Student: The target is a flavodoxin from Salinivirgaceae: MNTTGIFYAPKGGSTEKIARKIHQHLPSAALKSVPEASVDDMMHYDNLILGIATIGKETWNQEIKKSGWDLVMPHIDKADFTGKKVAIFGLGDSVTYDLHFVDAVGILGQKLRERGAELVGFTDTKDYNFRESKAIEGDQFMGLPIDEDFEEEKTDERIDQWVKDLTKKMS

The starting design is an 82-residue minibinder: QEEREEELEDLEEDLEFPKFRLEHLAEILPELLRERARMRNSEEGEERDKVNTMMRKIRRMMRKLKERIAELQEEIEEVRNQ

Modelled complex:
């Protein structure tokens, strides 16, 4: 039985709310916030579910500034994720930042792939309305976009379906 | 004094995000109003309802942003008066 850890940042808002909802579907998984949990903590798990928010900044460094991911990324950039399956969910605003919809999901995903991770949990773009996103690979997002500002009513079904799909890939 | 100036810089930086977001949403509302005005009632009722729902959500978010801006402005004033 493969172990699973849920790691998210920032605390205190929608990203944490969604992380807790995902954890309700996976009660045996660890639920930890970043940077309180370290990259060494991530290494204890076969499967990782990572949560990140996109706030529409121009650069990756500005995007993650003061989120908690800024303190952990230098360690991730040196770590080896070979053999791990990684799924990413991301908070985004499809109306205000329709040209940058969940960009952080894509950027974090590519960084982990460069470190050897196998990305899983891609989501069809068909049910989303946006203009551009760095999280797109082909017809899919490199994770699960969640819009708690303008599509909150869709959140529960999106999580339910995503976790069901993940259970098949992360077993 | 130096800690106070750093705290003010952080708060002023925090204030930029909701202000930018509020400005962007305020630009979208007139576009949605014009879109709705071009729709016919009997043939586009479902599409008009979607636009009405989006406008309602945008107005709600703008209200939240105005409240957040006011909170940050009050916090800045409190720090200045220390």
């Amino acid at each position: 039985m493969n172990t699973t850890g849920i790691f998210y940042a920032p605390k205190g808002g929608s990203t944490e709310k969604i992380a807790r909802k995902i954890h309700q579907h996976l009660p045996s998984a660890a639920l930890k916030s970043v940077p309180e949990a370290s990259v060494d903590d991530m290494m204890h798990y076969d499967n990782l579910i990572l949560g990140i928010a996109t706030i529409g900044k121009e650069t990756w460094n500005q995007e993650i500034k003061k989120s908690g991911w800024d303190l952990v990324m230098p360690h991730i950039d040196k770590a080896d994720f070979t053999g791990k399956k990684v799924a990413i969910f991301g908070l985004g605003d499809s109306v205000t930042y329709d040209l940058h919809f969940v960009d952080a999901v894509g950027i974090l995903g590519q960084k982990l792939r460069e470190r050897g991770a196998e990305l899983v949990g891609f989501t069809d773009t068909k049910d989303y309305n946006f203009r551009e996103s760095k999280a797109i690979e082909g017809d899919q997002f490199m994770g699960l976009p969640i819009d708690e500002d303008f599509e909150e009513e869709k959140t529960d079904e999106r999580i339910d379906q995503w976790v069901k799909d993940l259970t098949k890939k992360m077993s | 004094q130096e800690e106070r100036e750093e705290e003010l810089e952080d708060l002023e930086e925090d204030l930029e995000f909701p202000k930018f977001r509020l400005e962007h949403l305020a630009e979208i509302l007139p576009e949605l109003l014009r879109e709705r005005a071009r729709m016919r009632n009997s043939e586009e009722g479902e599409e008009r309802d979607k636009v009405n729902t989006m406008m309602r959500k945008i107005r709600r978010m703008m209200r939240k942003l105005k409240e957040r801006i006011a909170e940050l402005q009050e916090e800045i004033e409190e720090v200045r008066n220390q």

How does it sit?

Tutor: Two binder helices lie against a site made mostly of loops. On the first, R21 forms salt bridges with target D93 and D149, F17 and F20 pack on target Y97, and D10 and E13 pair with target lysines. The second gathers around target V95 and F150. Every structure here, and every gain, loss or tie, is a computed estimate, not a measurement.

Student: Binder L25 and I58 touch target F150, and M54 touches target V95. How does L25T+M54L+I58Y rank against the start?

Tutor: Far below it, with no reliable pose predicted. A small polar threonine and a bulky tyrosine may spoil the hydrophobic fit around F150, but the changes can't be separated.

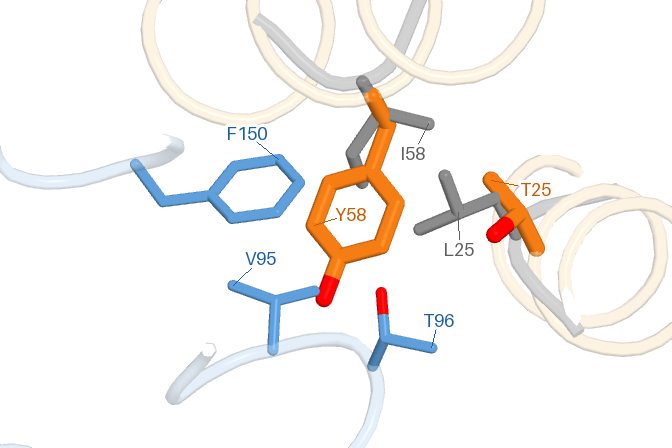
L25T and I58Y overlaid on the earlier pose near V95, T96 and F150, with old side chains gray, new ones orange and target residues blue. Each close-up shows one of several predicted models, with close polar atoms joined by dashes; the discussion ignores those that don't recur across predictions.

Student: Is F20L+R21Y+H24Y an improvement? It replaces the Y97 contact at 20, R21's salt bridges and H24's hydrogen bond to the target's T96 backbone.

Tutor: No, it's a large predicted step backward, with no convincing placement. Tyrosine can't replace arginine's charge beside two aspartates, which is one plausible cause.

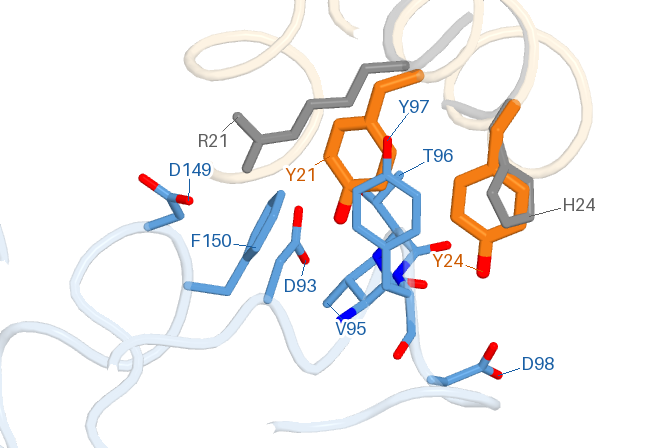
R21Y and H24Y overlaid on the earlier pose near target D93, T96, Y97 and D149.

Student: E13 pairs with target K65. True or false: E13F strengthens binding.

Tutor: False; predicted binding is essentially unchanged. Phenylalanine packs on target K65 and K66, whose stems are nonpolar, while binder D14 gains a salt bridge to K66. That seems an even trade, so we keep the start.

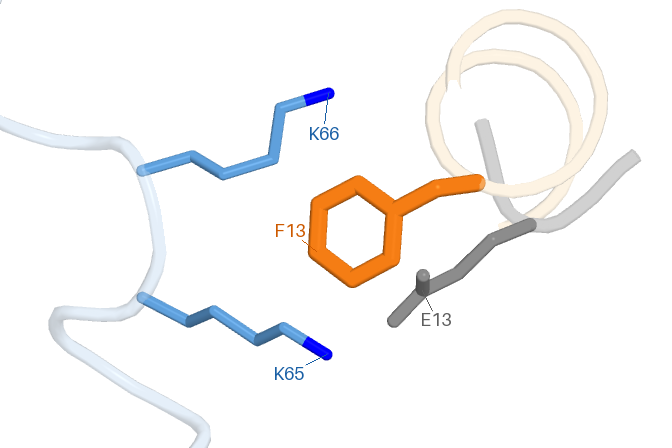
E13F beside target K65 and K66.

Student: Would H24R alone mature affinity? The histidine packs on target T96 as well as bonding to it.

Tutor: Yes, computed affinity rises, and this becomes the working design. Arginine keeps the packing, loses the hydrogen bond and approaches the like charge of target R131, so the contacts don't explain the gain.

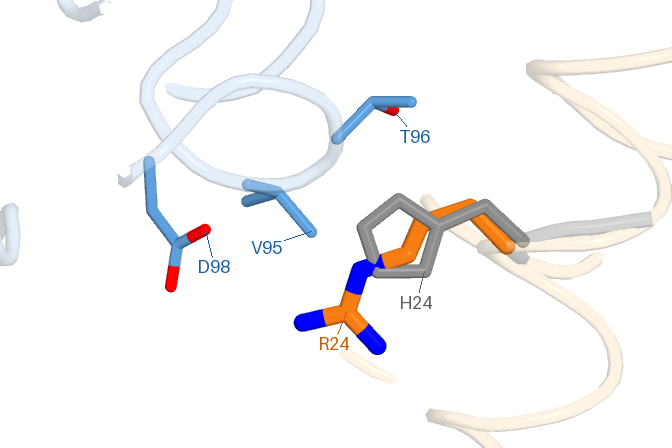
H24R near target V95, T96 and D98.

Student: Is M39A+M54L+K57R a gain or a loss? Loop residue M39 has no steady contact, M54 touches target V95 and F150, and binder K57 engages target F150 and E153.

Tutor: A large predicted loss. R57 preserves lysine's backbone hydrogen bond, packing and salt bridge, but L54 only grazes its partners. Looser packing may contribute, though no change is isolated.

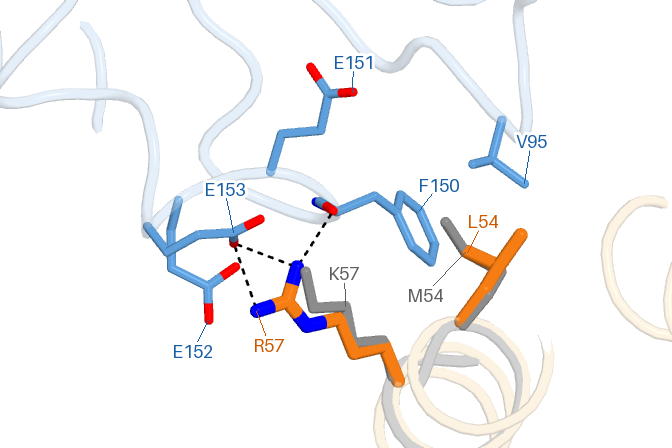
K57R and M54L near target V95, F150 and E153.

Student: E13 now pairs with both target K65 and K66, and F20 rests on target Y97. Is binding worse or better with E13F+F20D?

Tutor: Better, as modelled, so both changes join H24R in the working design. F13 packs on the lysines, D20 hydrogen-bonds to Y97, and binder R24 also reaches that ring. E13F was neutral earlier, which suggests the polar partner for Y97 helps, but F20D isn't tested alone.

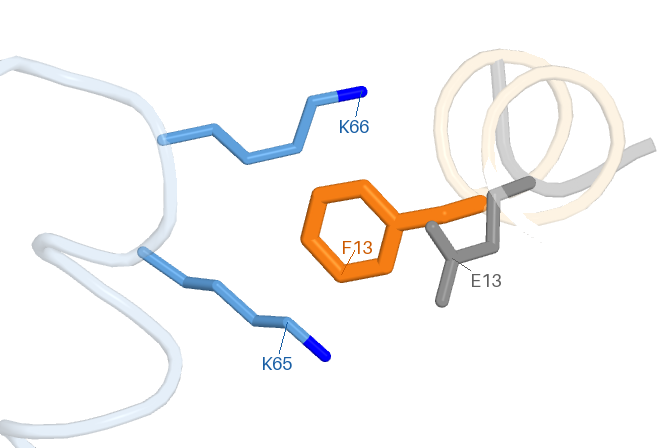
E13F against target K65 and K66.

Student: Neither E7 nor R38 steadily touches the target. Where does E7R+R38A rank?

Tutor: Level with the working design in the predictions, and it isn't kept. Both positions stay off the interface, probably why their charges matter little.

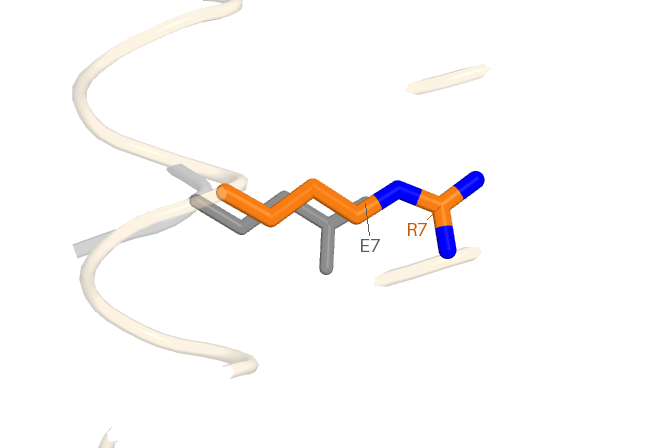
E7R, with no target residue close enough to draw.

Student: F13 lies on the target's lysines, F17 on its I55 and Y97, and L25 now on its T96. Does F13Y+F17I+L25H improve things?

Tutor: No, it's a big predicted setback. Y13 hydrogen-bonds to the target's Q62 backbone and H25 still meets T96, but I17 loses Y97 and scarcely reaches I55. Position 17 may need a ring to span both.

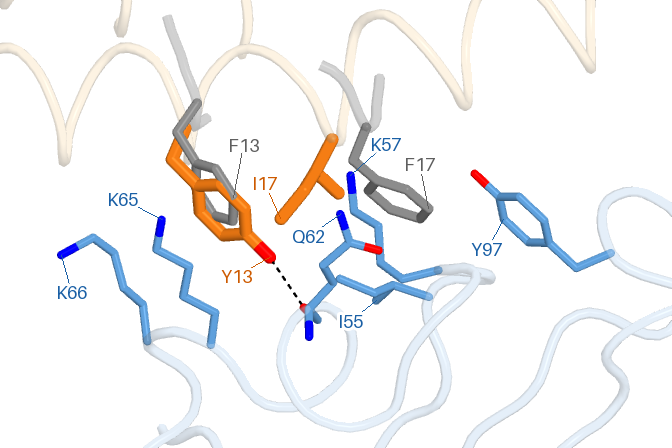
F13Y and F17I near target I55, Q62, K65 and Y97.

Student: R24 packs on target T96 and Y97, and I58 on target F150. True or false: R24M+I58F strengthens binding.

Tutor: False; predicted binding is far weaker, and the pose is uncertain. A ring at 58 again accompanies a large loss, hinting at crowding, though removing the arginine could also be responsible.

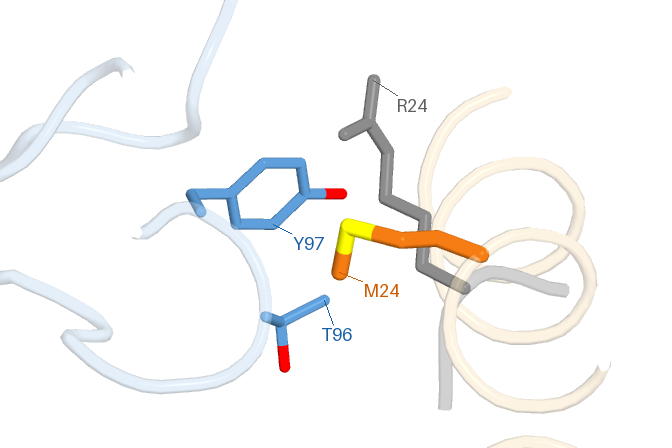
R24M overlaid on the earlier pose beside target T96 and Y97.

Student: Is D10Q+F13I+R24F affinity-maturing? D10 just brushes target K66, while F13 and R24 pack as before.

Tutor: No, it sharply erodes computed affinity. With no dependable pose, the cause is unclear, though this mutant also gives up R24.

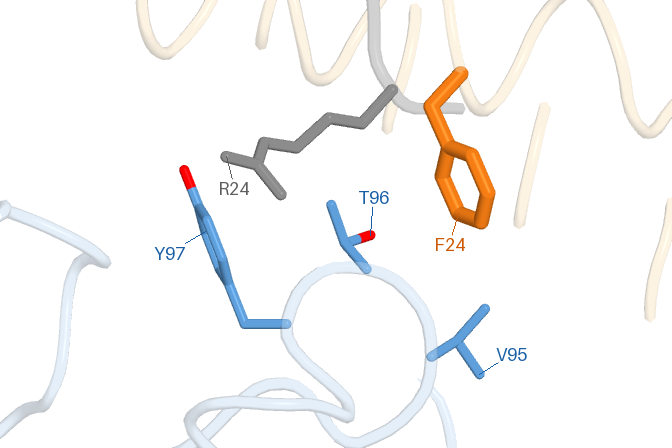
R24F near target V95, T96 and Y97.

Student: Gain or loss for F13L+D20W+R21W? It replaces F13 on the target's lysines, D20's bond to target Y97 and R21's two salt bridges.

Tutor: Seemingly a heavy loss, with no settled pose predicted. Two tryptophans erase the charges and add considerable bulk, which probably suits this polar patch poorly.

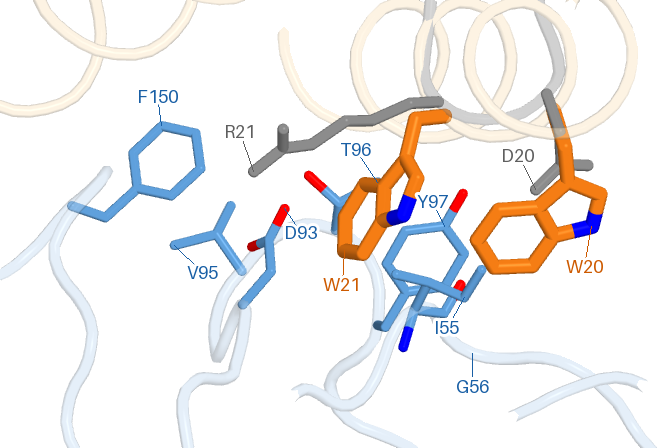
R21W and D20W overlaid on the earlier pose near target D93, T96 and Y97.

Student: R24 covers target T96 and Y97, and R60 pairs with target E152. Is R24H+R60Y worse or better?

Tutor: Much worse, by prediction. H24 touches only T96, and Y60 has no lasting contact. Undoing the earlier gain at 24 and losing a salt bridge likely both cost something.

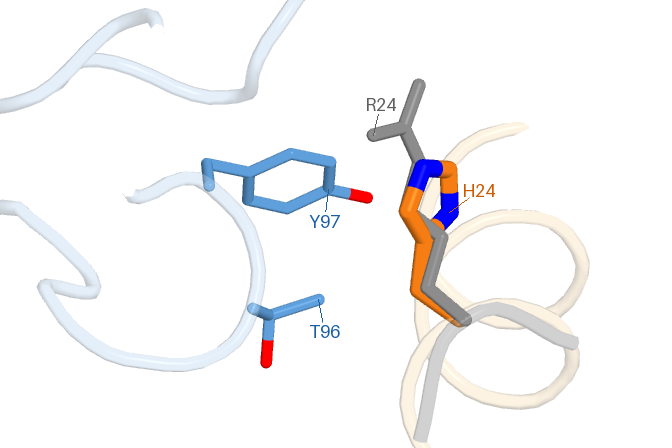
R24H beside target T96 and Y97.

Student: How does F13M+M54Q rank? F13 packs on the target's lysines, and M54 on its V95 and F150.

Tutor: Below the working design, as computed. M13 barely meets the lysines, Q54 only skims V95, and binder E16 loses its salt bridge to target K57. A polar amide probably fits the hydrophobic patch less well.

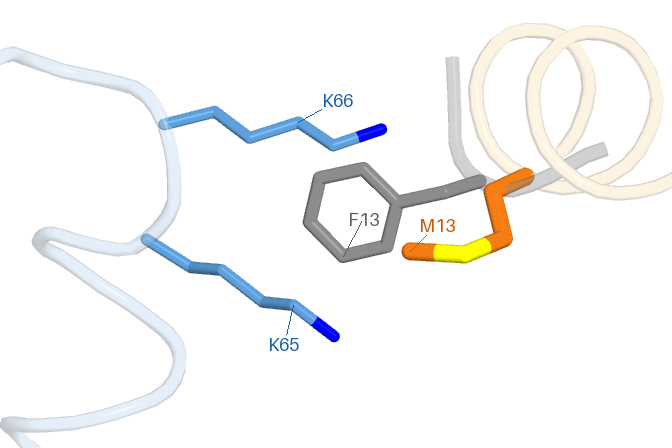
F13M near target K65 and K66.

Student: Is F17Y+M54L+M61V an improvement? F17 touches target I55 and Y97, M54 target V95 and F150, and M61 target D149 and F150.

Tutor: Yes, a predicted improvement, and all three enter the working design. Each keeps its partners. Binder I58 adds target V95, and R60 hydrogen-bonds to the target's D149 backbone, although two salt bridges elsewhere disappear. Shorter side chains may let the second helix settle closer. M54L also appears in two poor mutants, so its value may depend on its neighbours.

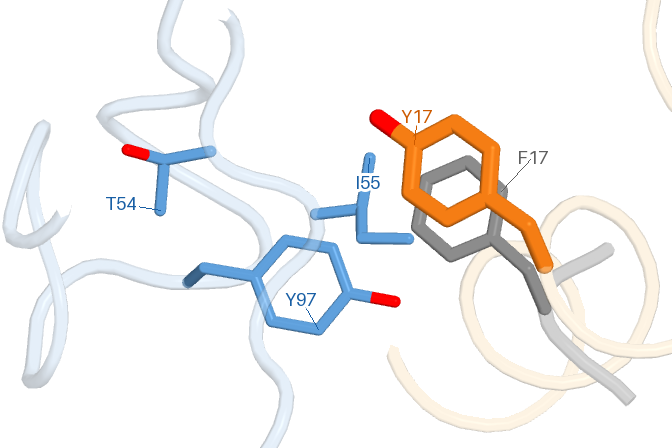
F17Y near target T54, I55 and Y97.

Student: L25 now touches target T96 and F150. True or false: L25F strengthens binding.

Tutor: False; modelled binding weakens. Phenylalanine keeps both partners, but binder I28 loses target V95, suggesting the larger ring nudges its neighbour away.

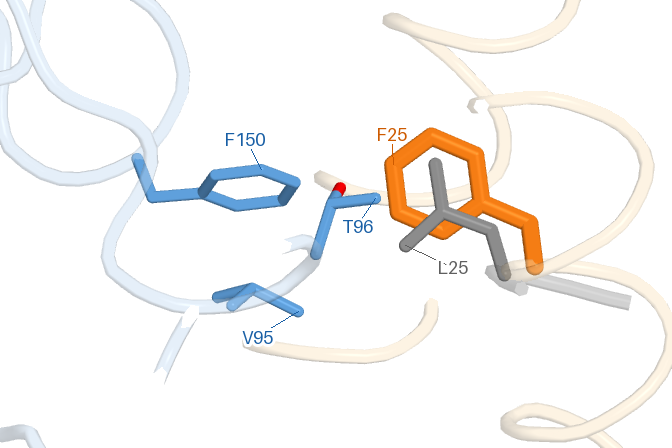
L25F among target V95, T96 and F150.

Student: Would E3A+E9D mature affinity? E3 has no steady contact, and E9 only grazes target K66.

Tutor: No, predicted affinity stays flat, and the working design stands. A3 stays clear and D9 still grazes K66, as expected of peripheral positions.

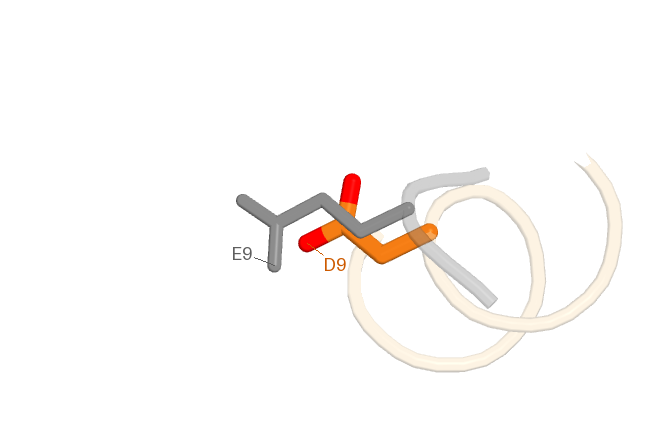
E9D, with no target residue near enough to show.

Student: D20 bonds to target Y97, and R21 bridges target D93 and D149. Is D20L+R21H a gain or a loss?

Tutor: A large predicted loss. L20 makes no steady contact. H21 hydrogen-bonds to target D93 and T96 but forms neither salt bridge, probably because it is shorter and mostly uncharged.

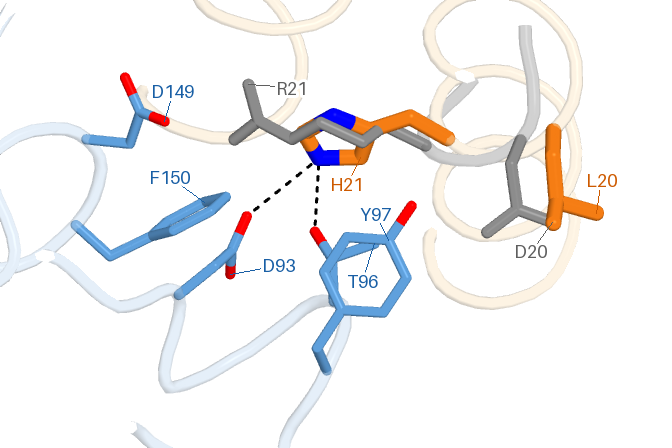
R21H and D20L near target D93, T96, Y97 and D149.

Student: Which design comes out best overall?

Tutor: The one carrying E13F+F17Y+F20D+H24R+M54L+M61V, predicted to bind far better than the start, with a confidently modelled interface: QEEREEELEDLEFDLEYPKDRLERLAEILPELLRERARMRNSEEGEERDKVNTLMRKIRRVMRKLKERIAELQEEIEEVRNQ

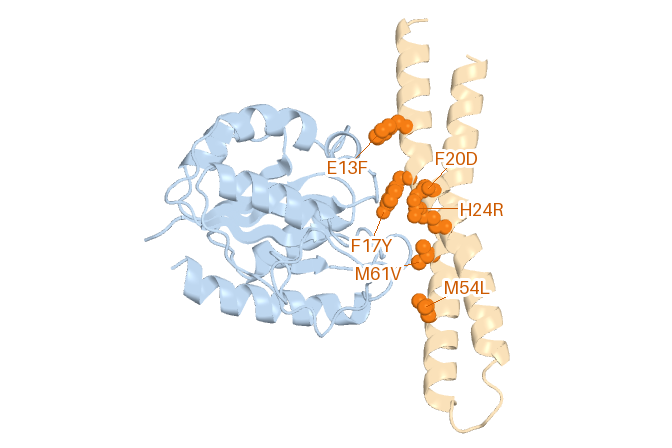
The final complex, with the target pale blue, the binder pale orange and side chains that differ from the start as orange spheres.

Student: What does this target want from a binder?

Tutor: The predictions favor arginine at binder position 21, between target D93 and D149, and another at 24, against target T96 and Y97. Around Y97 they also favor an aromatic ring at 17 and a hydrogen-bonding aspartate at 20. The target's V95 and F150 suit aliphatic side chains at 25, 28, 54, 58 and 61, flanked by binder K57 and R60 facing target E153 and E152. Position 13 accepts either glutamate or phenylalanine against the target's lysines.

They argue against replacing R21 or R24, putting rings at 25 or 58, or making the hydrophobic patch polar, while changes away from the interface bring little. Only H24R, E13F and L25F are tested alone, so the other preferences rest on combinations and contacts.